# Shaping an antibody interface against EthD

The target is EthD, an ethyl tert-butyl ether degradation protein from Alphaproteobacteria. Its binding site is a helical stretch with neighboring loops, where acidic and nonpolar side chains mix.

Target sequence: MPMPRFKMLVFSEPFEGREEDFNTWYTGRHLDDICALPGFSGAQRFKLHSVSMGKTLNKYLAIYDLEHDDPDWVVENMFAHRDTAAMPIDPAFNLDATTVMVYEELTPPVTAKS

Starting antibody Fv: VH: QVQLQESGPGLVKPSETLSLTCTVSGGSVSSSDIVLGWIRQPPGKGLEWIGSIQDEILTHYNPSLKSRVTISVDTSKNQFSLKMNSMTAADTAVYYCARLDLELDRRIGYLRPSDKEYWGQGTLVTVSS VL: QSALTQPPSVSGAPGQRVAISCTGSSAYINGVTDVHWYQQLPRTAPKLLIYGNNKRPSGVPDRFSGSQSGTSASLVITGLQPEDEADYFCQSFRTVSRTAVFGTGTKVTVL

The two are predicted to dock like this:
């Protein structure tokens, strides 16, 4: 019953002048392409709104839900599918500016009380 | 040139804790682009990976040793360390520290090992009464 | 029970070809892991001979070559020379976890 739960965080940004192509591809298919792979259970994209403390990494963030006993295999398998027919990568994607990291959930979600 | 040197006791009593330190010169111990590791080799036997640390906090250990191994980094001394509890005669081995540099593989889009890999000369640790 | 199995020994005369196999399960050798090969002379640290399945570091003679297919990897030495007499280890490196496992080792004897 217990499902090991992780988040894969992808901080990224497009090449200069390619922001529309980047967002069209990312929202239009990329999240779905990744979520079609074993071990991914959901995804959502975010755009940087403000920085109140610390340093920014990138303009865009994608957060993926991982549910698997071997999260490292899930990510390894995703990289093996990258830029294949099943998961094309748009040329607007700036690989040099991308950070991928995985966090293990320490708690269940906490919801606000009324 | 990056150079690694192990230091620590050559003799450890059974049940005691081994502490080894690897001093790095000519390079960093803190970067997302490097992996610092410990490997051992019992006399006349093969190599066994003990564990690694990346970016000071990301540790991974050999499952057979995980319960008694800790690897840590001291950036102020440019060193990283191995601590292994509950030593037995089976732990007698030459212990190596190593550093592996990573490079971006642009075809698949993530960091992979490069040809830059550095090993210490090794230090024999004997577990004996 | 090692995760990566190598023959305990191989031998050849000078000038001959020898091959060393490294076999494992798909958890250890597959399309996303890197297989490395190390040469170890007596009383010395291992020396990187092949990385990334088939790449040679600078200074490694081209008579050494590596390959990977399915759940197996292979190191081939052509033009065998007396100085090639050593122990050879394969290693599977998992790229995301930065973890490794070594093969059982092969002693190469030059006759």
């Amino acid at each position: 019953m217990p499902m090991p739960r992780f988040k894969m965080l992808v901080f990224s940004e497009p090449f200069e002048g390619r922001e529309e192509d980047f967002n069209t591809w990312y929202t239009g298919r990329h999240l779905d392409d990744i979520c079609a792979l074993p071990g991914f259970s959901g995804a959502q994209r975010f755009k940087l709104h403000s920085v109140s403390m610390g340093k920014t990494l990138n303009k865009y963030l994608a957060i993926y839900d991982l549910e698997h006993d071997d999260p490292d295999w899930v990510v390894e398998n995703m990289f093996a599918h990258r830029d294949t027919a099943a998961m094309p990568i748009d040329p607007a994607f700036n690989l040099d500016a991308t950070t991928v990291m995985v966090y293990e959930e320490l708690t269940p979600p906490v919801t606000a009380k009324s | 040139q990056v150079q690694l040197q192990e230091s620590g006791p050559g003799l450890v009593k059974p049940s005691e804790t081994l502490s080894l330190t690897c001093t790095v010169s000519g390079g960093s111990v803190s970067s997302s682009d490097i992996v610092l590791g410990w490997i051992r080799q019992p006399p006349g036997k093969g190599l066994e990976w003990i564990g690694s640390i990346q970016d000071e906090i990301l540790t991974h250990y050999n499952p057979s040793l995980k319960s008694r191994v800790t690897i840590s980094v001291d950036t102020s001394k440019n060193q990283f360390s191995l601590k292994m509890n509950s030593m037995t005669a089976a732990d007698t081995a030459v212990y190596y520290c190593a550093r592996l540099d990573l490079e971006l593989d642009r075809r698949i889009g993530y960091l992979r090992p490069s040809d830059k890999e550095y090993w210490g000369q090794g230090t024999l640790v004997t577990v004996s009464s | 029970q090692s995760a990566l199995t190598q023959p305990p020994s191989v031998s050849g005369a000078p000038g001959q070809r020898v091959a060393i196999s490294c076999t494992g399960s798909s958890a250890y050798i597959n399309g996303v892991t890197d297989v490395h090969w190390y040469q170890q002379l007596p009383r010395t640290a291992p020396k990187l001979l092949i990385y990334g399945n088939n790449k040679r570091p600078s200074g490694v003679p081209d008579r050494f070559s590596g390959s990977q297919s399915g759940t197996s990897a292979s190191l081939v030495i052509t033009g065998l020379q007396p100085e090639d007499e050593a122990d050879y280890f394969c290693q599977s490196f998992r790229t995301v976890s930065r973890t490794a496992v070594f093969g059982t080792g092969t002693k190469v004897t030059v006759l």

Binder residues carry HC or LC for heavy or light chain, and unprefixed residues are the target's. Numbering is sequential along each chain. The structures are computed, so every effect on binding is a prediction rather than a measurement.

At the start, the light chain covers helix residues D72, V75, E76, F79 and A80 and reaches loop residue D70. CDR-H3 meets F79 and loop residues R82, L95 and D96. Each mutant is built on and compared with the template, the best design so far.

## The helix and its neighboring loops

Problem: Is the mutant with LC V96->L and LC S97->N predicted to bind more tightly than the template?

Solution: No, about as tightly. In CDR-L3, LC V96 rests against D72, V75, E76 and F79, whereas leucine keeps only V75 and E76. LC N97 retains serine's contact with D72 and adds a hydrogen bond to it. Loss and gain may cancel, and the template stays.

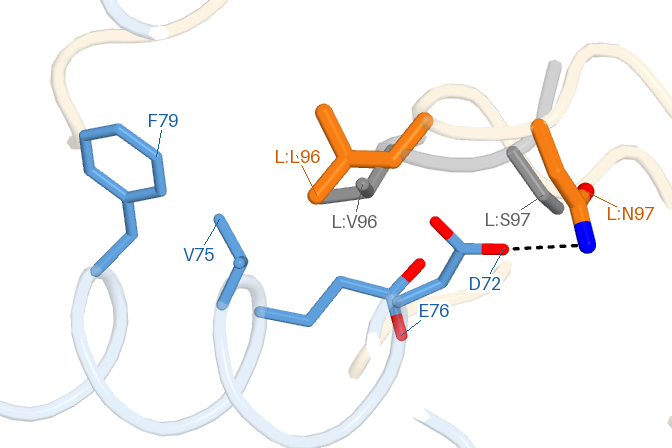
LC V96->L and LC S97->N beside D72, V75, E76 and F79, with old side chains gray, new ones orange and target residues blue. Each close-up shows one of several predicted models, with close polar atoms joined by dashes; a bond that most other predictions lack is treated as absent in the text.

Problem: Is the mutant with HC L104->N and HC I108->V a stronger binder in the model?

Solution: No, it is predicted to bind about as well. In CDR-H3, polar HC N104 gives up leucine's nonpolar contact with L95 and only grazes D96. HC V108, like isoleucine, brushes F79 and R82. The light chain may compensate: LC V32 reaches W73, while LC S97 and the LC T95 backbone hydrogen-bond to D72 and E76, respectively. Neither replacement is kept.

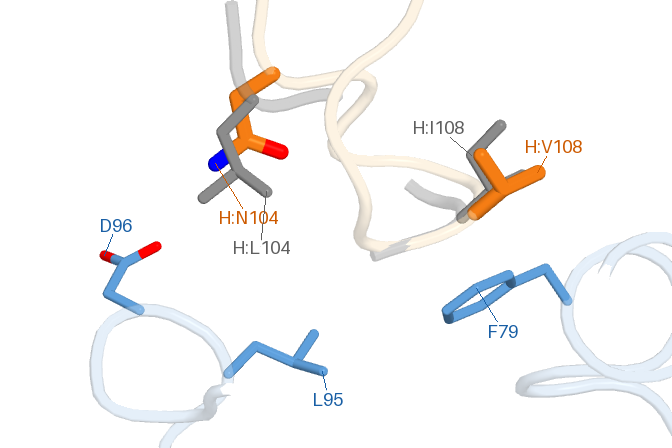
HC L104->N and HC I108->V with F79, L95 and D96.

Problem: Rate HC Y110->L with LC V96->M for predicted binding: helps, hurts, or neutral?

Solution: Neutral. In CDR-H3, HC L110 lies against F79 as tyrosine does. Flexible LC M96 preserves valine's helix contacts and adds a backbone hydrogen bond to E76. LC T95 and LC S97 also gain hydrogen bonds to the helix, yet these additions bring no clear benefit, and the template stands.

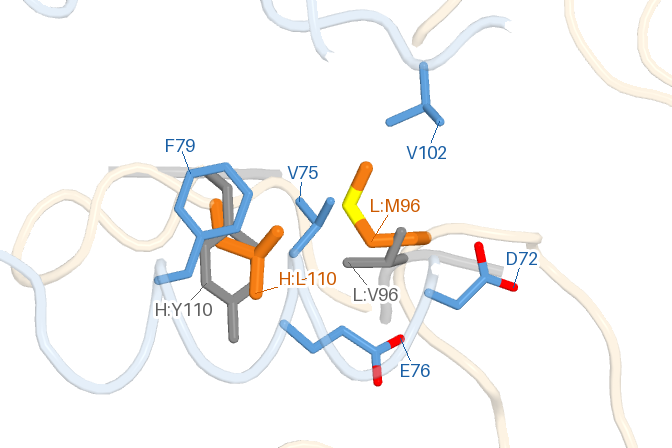
LC V96->M and HC Y110->L with D72, V75, E76, F79 and V102.

Problem: Is the LC R94->Y mutant expected to bind more tightly than the template?

Solution: No, it is predicted to bind far less tightly. LC R94 in CDR-L3 forms salt bridges with D70 and E76. Uncharged tyrosine cannot form these, which probably explains the drop, although its own placement is too uncertain to interpret. Arginine stays.

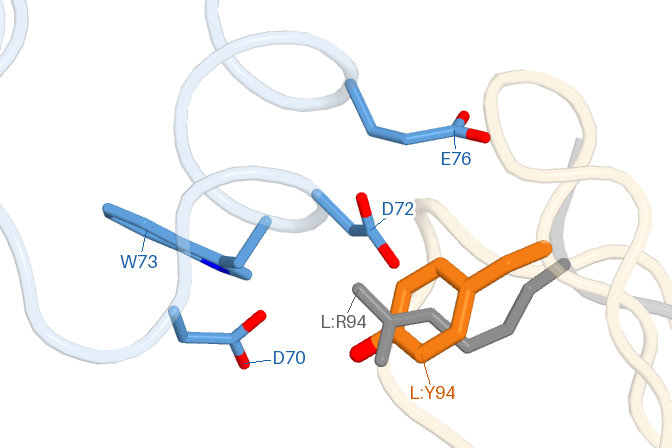
LC R94->Y with D70, D72, W73 and E76.

## Heavy and light loops around the site

Problem: Is the mutant with HC V35->T and HC H60->K predicted to be a stronger binder?

Solution: Yes, stronger. HC position 35 in CDR-H1 makes no lasting target contact with either side chain. In CDR-H2, HC H60 also lacks one, but the longer, positive lysine forms a salt bridge with D72. That bridge is a plausible cause, though neither replacement is tested alone. Both enter the template.

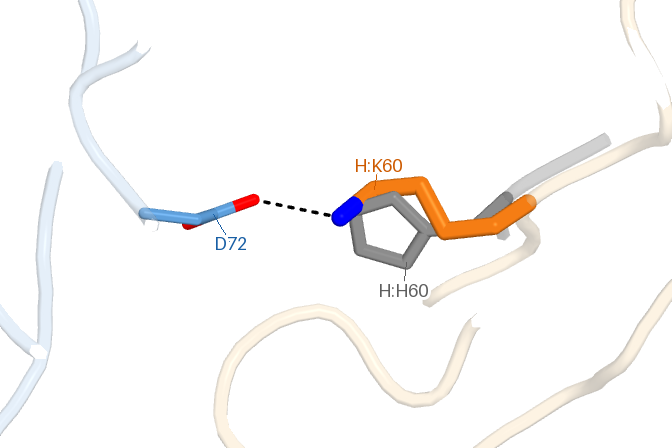
HC H60->K with D72.

Problem: Rate HC R106->N with LC V96->L for modeled binding: helps, hurts, or neutral?

Solution: Hurts, badly. HC R106 in CDR-H3 leans on L95 and pairs its charge with D96, while the shorter, neutral asparagine hardly reaches either. LC L96 loses valine's contact with D72. Since that leucine is tolerated earlier alongside LC S97->N, suspicion falls on losing the arginine, without proof. Both replacements are dropped.

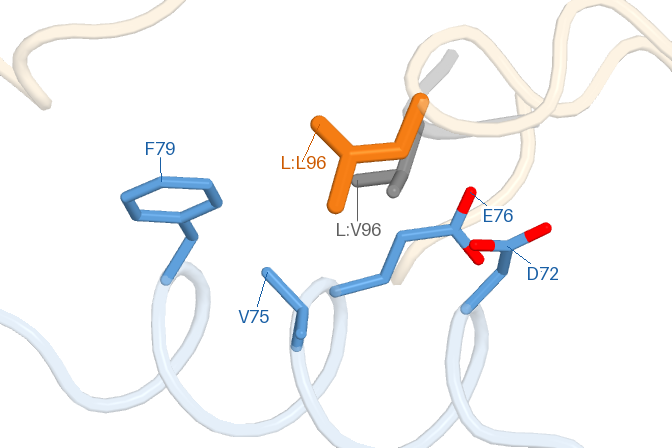
LC V96->L with D72, V75, E76 and F79.

Problem: Does the LC T95->Y mutant bind more tightly than the template in the model?

Solution: Yes, tighter binding is predicted. Threonine at this CDR-L3 position only skims E76. Tyrosine lies against it and hydrogen-bonds to it through the backbone. In CDR-H3, the HC R106 backbone gains a hydrogen bond to R82, and HC R107 bonds to the backbones of F79 and A80.

These gains apparently outweigh losing the HC K60 bridge to D72 and the packing of LC R94 against E76 and LC V96 against F79. One replacement can thus alter contacts on both chains. This mutant becomes the template.

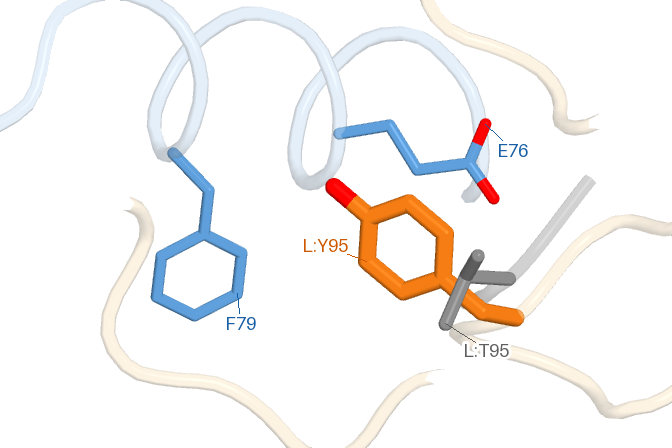
LC T95->Y with E76 and F79.

Problem: Is the mutant with HC G109->R and LC V96->I expected to be a stronger binder?

Solution: No, it is predicted to be much weaker. By now HC G109 in CDR-H3 only lightly touches F79, R82 and L95. Arginine settles against L95, while LC I96 adds F79 to valine's contacts but loses a backbone hydrogen bond to E76.

Elsewhere, HC R106 loses its D96 bridge, its backbone bond to R82 passes to HC I108, and LC R94 leaves D72. A disturbed CDR-H3 may be responsible, but the two replacements cannot be separated. Neither is kept.

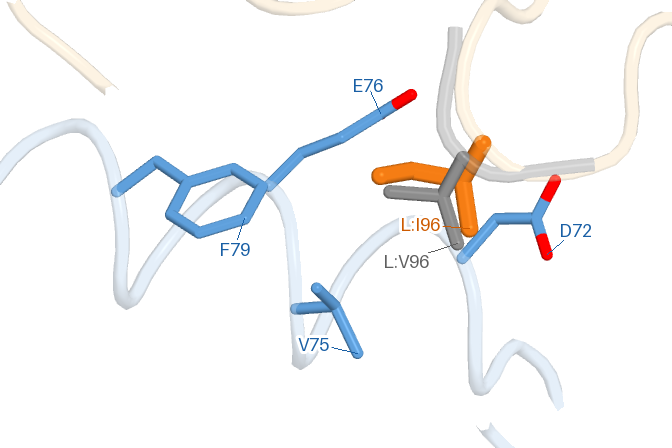
LC V96->I with D72, V75, E76 and F79.

## The surface around F79

Problem: Rate HC Y110->A for predicted binding: helps, hurts, or neutral?

Solution: Helps. Tyrosine contacts F79 and V100, and alanine keeps only F79. However, LC Y95 and LC V96 now reach F79, and LC S97 meets D72. Removing the ring may let CDR-L3 settle closer, outweighing the lost HC R107 bond to F79 and LC R94 contact with D72. The earlier neutral mutant with leucine here has another replacement and a different template, so it is no clean test of size. Alanine joins the template.

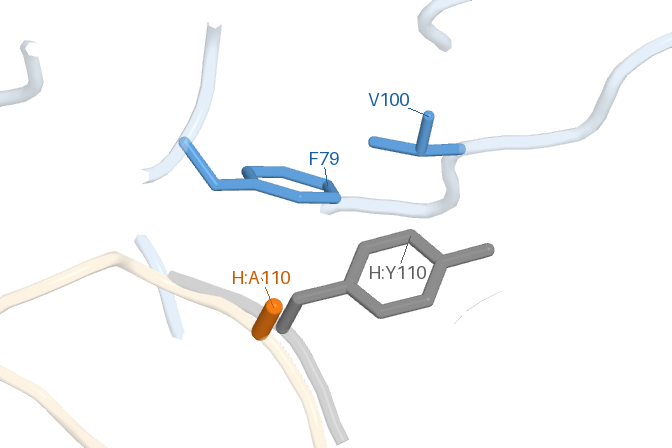
HC Y110->A with F79 and V100.

Problem: Is the LC V96->R mutant predicted to bind more tightly than the template?

Solution: No, less tightly. Arginine keeps valine's contacts with D72 and V75 and forms a salt bridge with E76, but it loses F79 and the binder shifts. HC L104 leaves L95, HC I108 leaves F79, and HC R106 loses its bond to R82. The new charge pair seems not to repay that disruption, so valine stays.

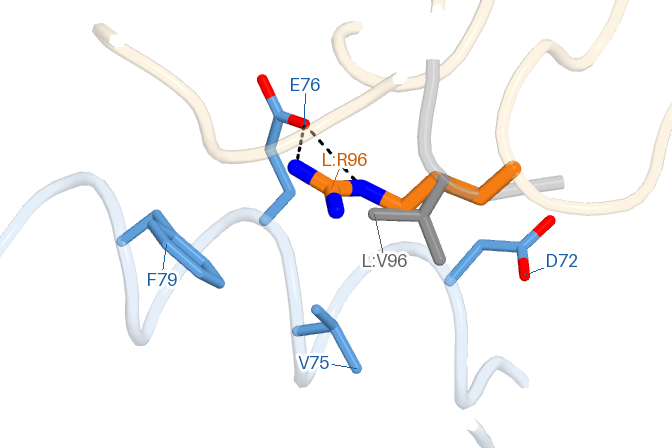
LC V96->R with D72, V75, E76 and F79.

## Along CDR-H3

Problem: Is the HC P113->A mutant a stronger binder in the model?

Solution: No, it is expected to bind about as well. Neither residue holds a stable contact with the target, and proline's constraint on the backbone appears dispensable here. The template is unchanged.

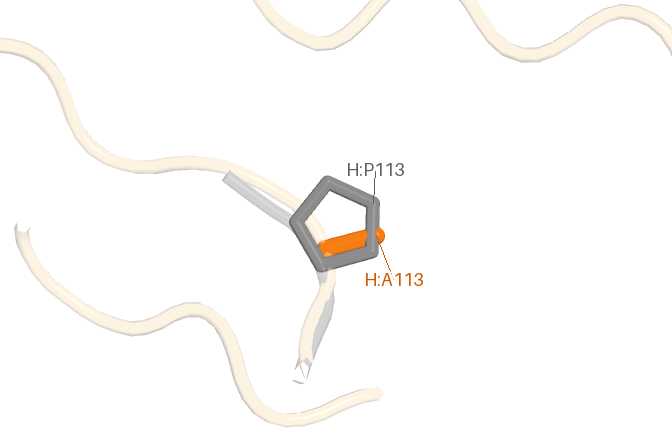
HC P113->A, with no target residue near enough to draw.

Problem: Rate HC K116->Q for computed binding: helps, hurts, or neutral?

Solution: Neutral. Neither lysine nor glutamine consistently reaches the target, so this charge probably matters little. HC R106 gains contact with L95 without evident benefit, and the replacement is not kept.

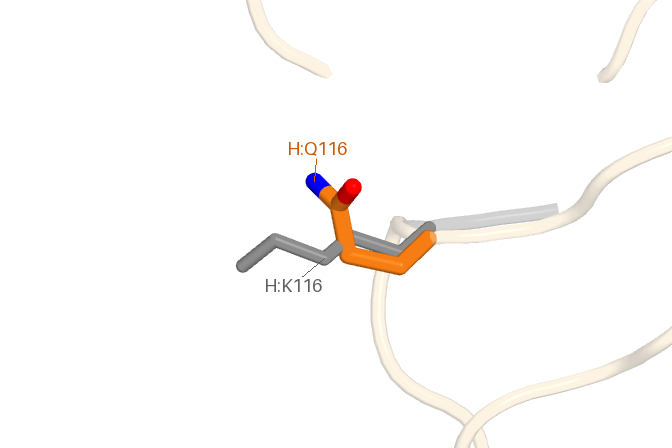
HC K116->Q, with no target residue close enough to show.

Problem: Is the HC G109->Y mutant expected to bind more tightly than the template?

Solution: No, far looser binding is predicted. Where glycine makes only glancing contacts, tyrosine presses against R82, D83, I89 and L95 and forms a backbone hydrogen bond to R82. Yet HC R106 loses its own bond to R82, as in the mutant containing HC G109->R. The contacts alone hardly explain so large a drop; the loop may need glycine's small size or backbone freedom. Glycine stays.

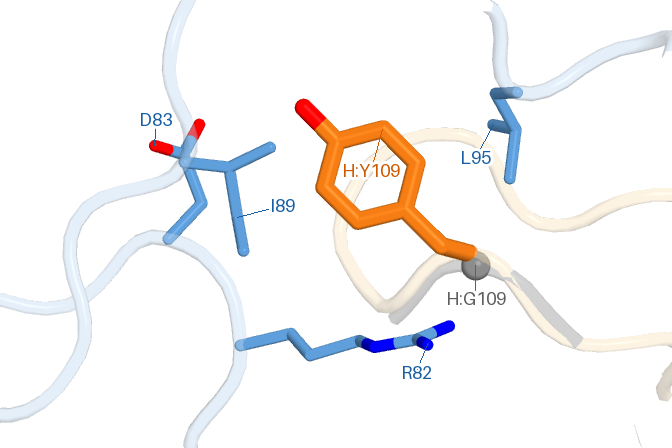
HC G109->Y with R82, D83, I89 and L95.

## CDR-L3 and the helix

Problem: Is the LC V96->Y mutant predicted to be a stronger binder?

Solution: No, a much weaker one. Of valine's contacts with D72, V75, E76 and F79, tyrosine retains only F79. HC L104, HC R106 and HC I108 lose the same contacts as with LC V96->R, suggesting that bulk here unseats CDR-H3. A restored HC K60 bridge to D72 and an LC S97 hydrogen bond to E76 do not rescue the mutant, which is dropped.

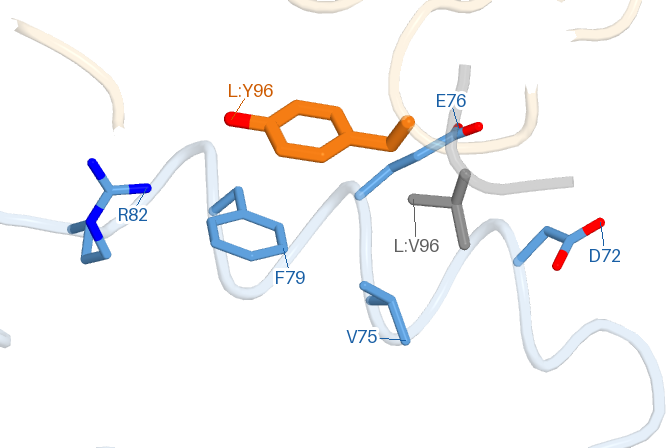
LC V96->Y with D72, V75, E76, F79 and R82.

Problem: Rate LC R94->K for predicted binding: helps, hurts, or neutral?

Solution: Neutral. Lysine keeps arginine's salt bridge to D70 but not to E76, which gains a hydrogen bond from LC T33. LC S97 no longer rests against D72. Compared with the tyrosine result, this suggests that positive charge matters more than arginine's exact shape. The template keeps arginine.

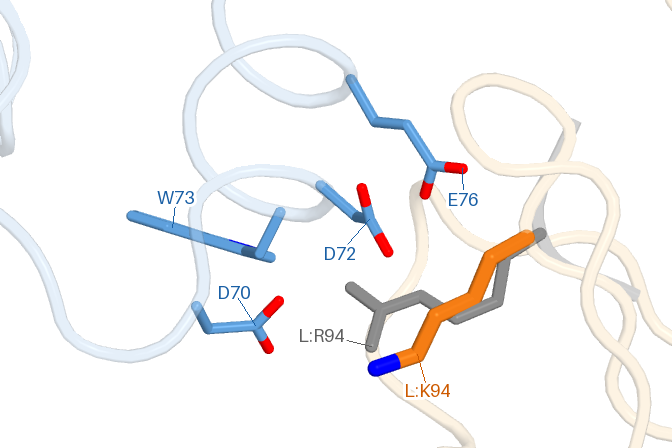
LC R94->K with D70, D72, W73 and E76.

Problem: Is the LC Y95->I mutant predicted to bind more tightly than the template?

Solution: No, about as tightly. Isoleucine gives up tyrosine's packing against E76 and F79 but preserves the backbone hydrogen bond to E76, while HC R106 gains contact with L95. The earlier gain over threonine may therefore owe more to backbone placement than to the ring. Tyrosine is retained.

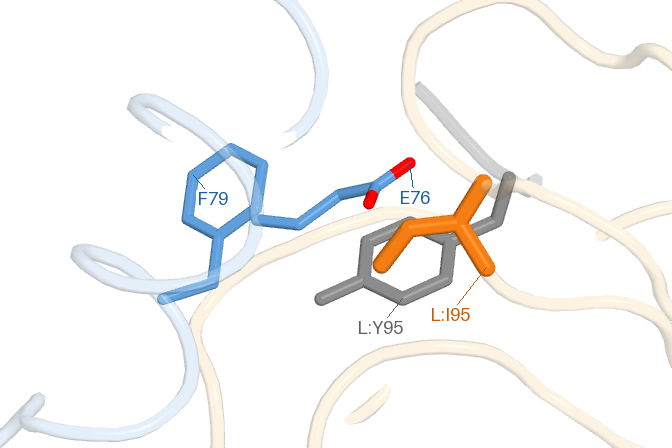
LC Y95->I with E76 and F79.

## The whole interface

The best design carries HC V35->T, HC H60->K, HC Y110->A and LC T95->Y. Its predicted binding is far better than the starting design's, and its interface is modeled with confidence.

Final sequences: VH: QVQLQESGPGLVKPSETLSLTCTVSGGSVSSSDITLGWIRQPPGKGLEWIGSIQDEILTKYNPSLKSRVTISVDTSKNQFSLKMNSMTAADTAVYYCARLDLELDRRIGALRPSDKEYWGQGTLVTVSS VL: QSALTQPPSVSGAPGQRVAISCTGSSAYINGVTDVHWYQQLPRTAPKLLIYGNNKRPSGVPDRFSGSQSGTSASLVITGLQPEDEADYFCQSFRYVSRTAVFGTGTKVTVL

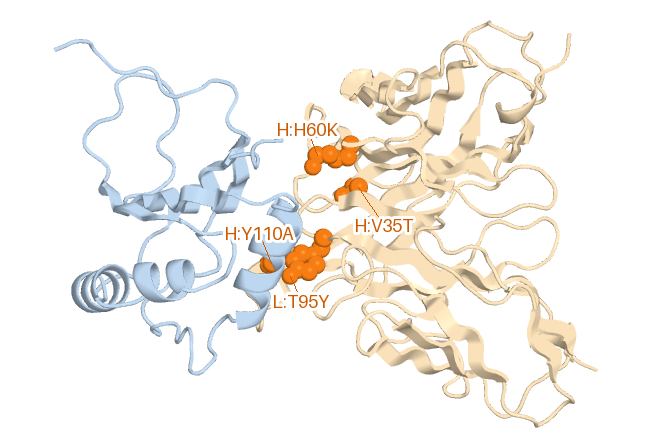
The final complex, with the target pale blue, the binder pale orange and side chains that differ from the start as orange spheres.

The predictions favor positive side chains facing the site's acids: arginine or lysine at LC 94 for D70, and probably arginine at HC 106 for D96. On the helix, they favor compact, nonpolar valine at LC 96 and tyrosine or isoleucine at LC 95, with the backbone bonded to E76. LC S97 supplies a hydrogen bond to D72, and LC V32 rests against E76. Alanine suits HC 110, joining HC I108 at F79, while HC L104 covers L95. HC T35 and HC K60 are favored as a pair, although the lysine's salt bridge does not persist.

The predictions disfavor removing the charge at LC 94 and probably at HC 106, placing arginine or tyrosine at LC 96, and giving HC 109 a large side chain. Added local contacts tend not to pay when they displace those that CDR-H3 already makes.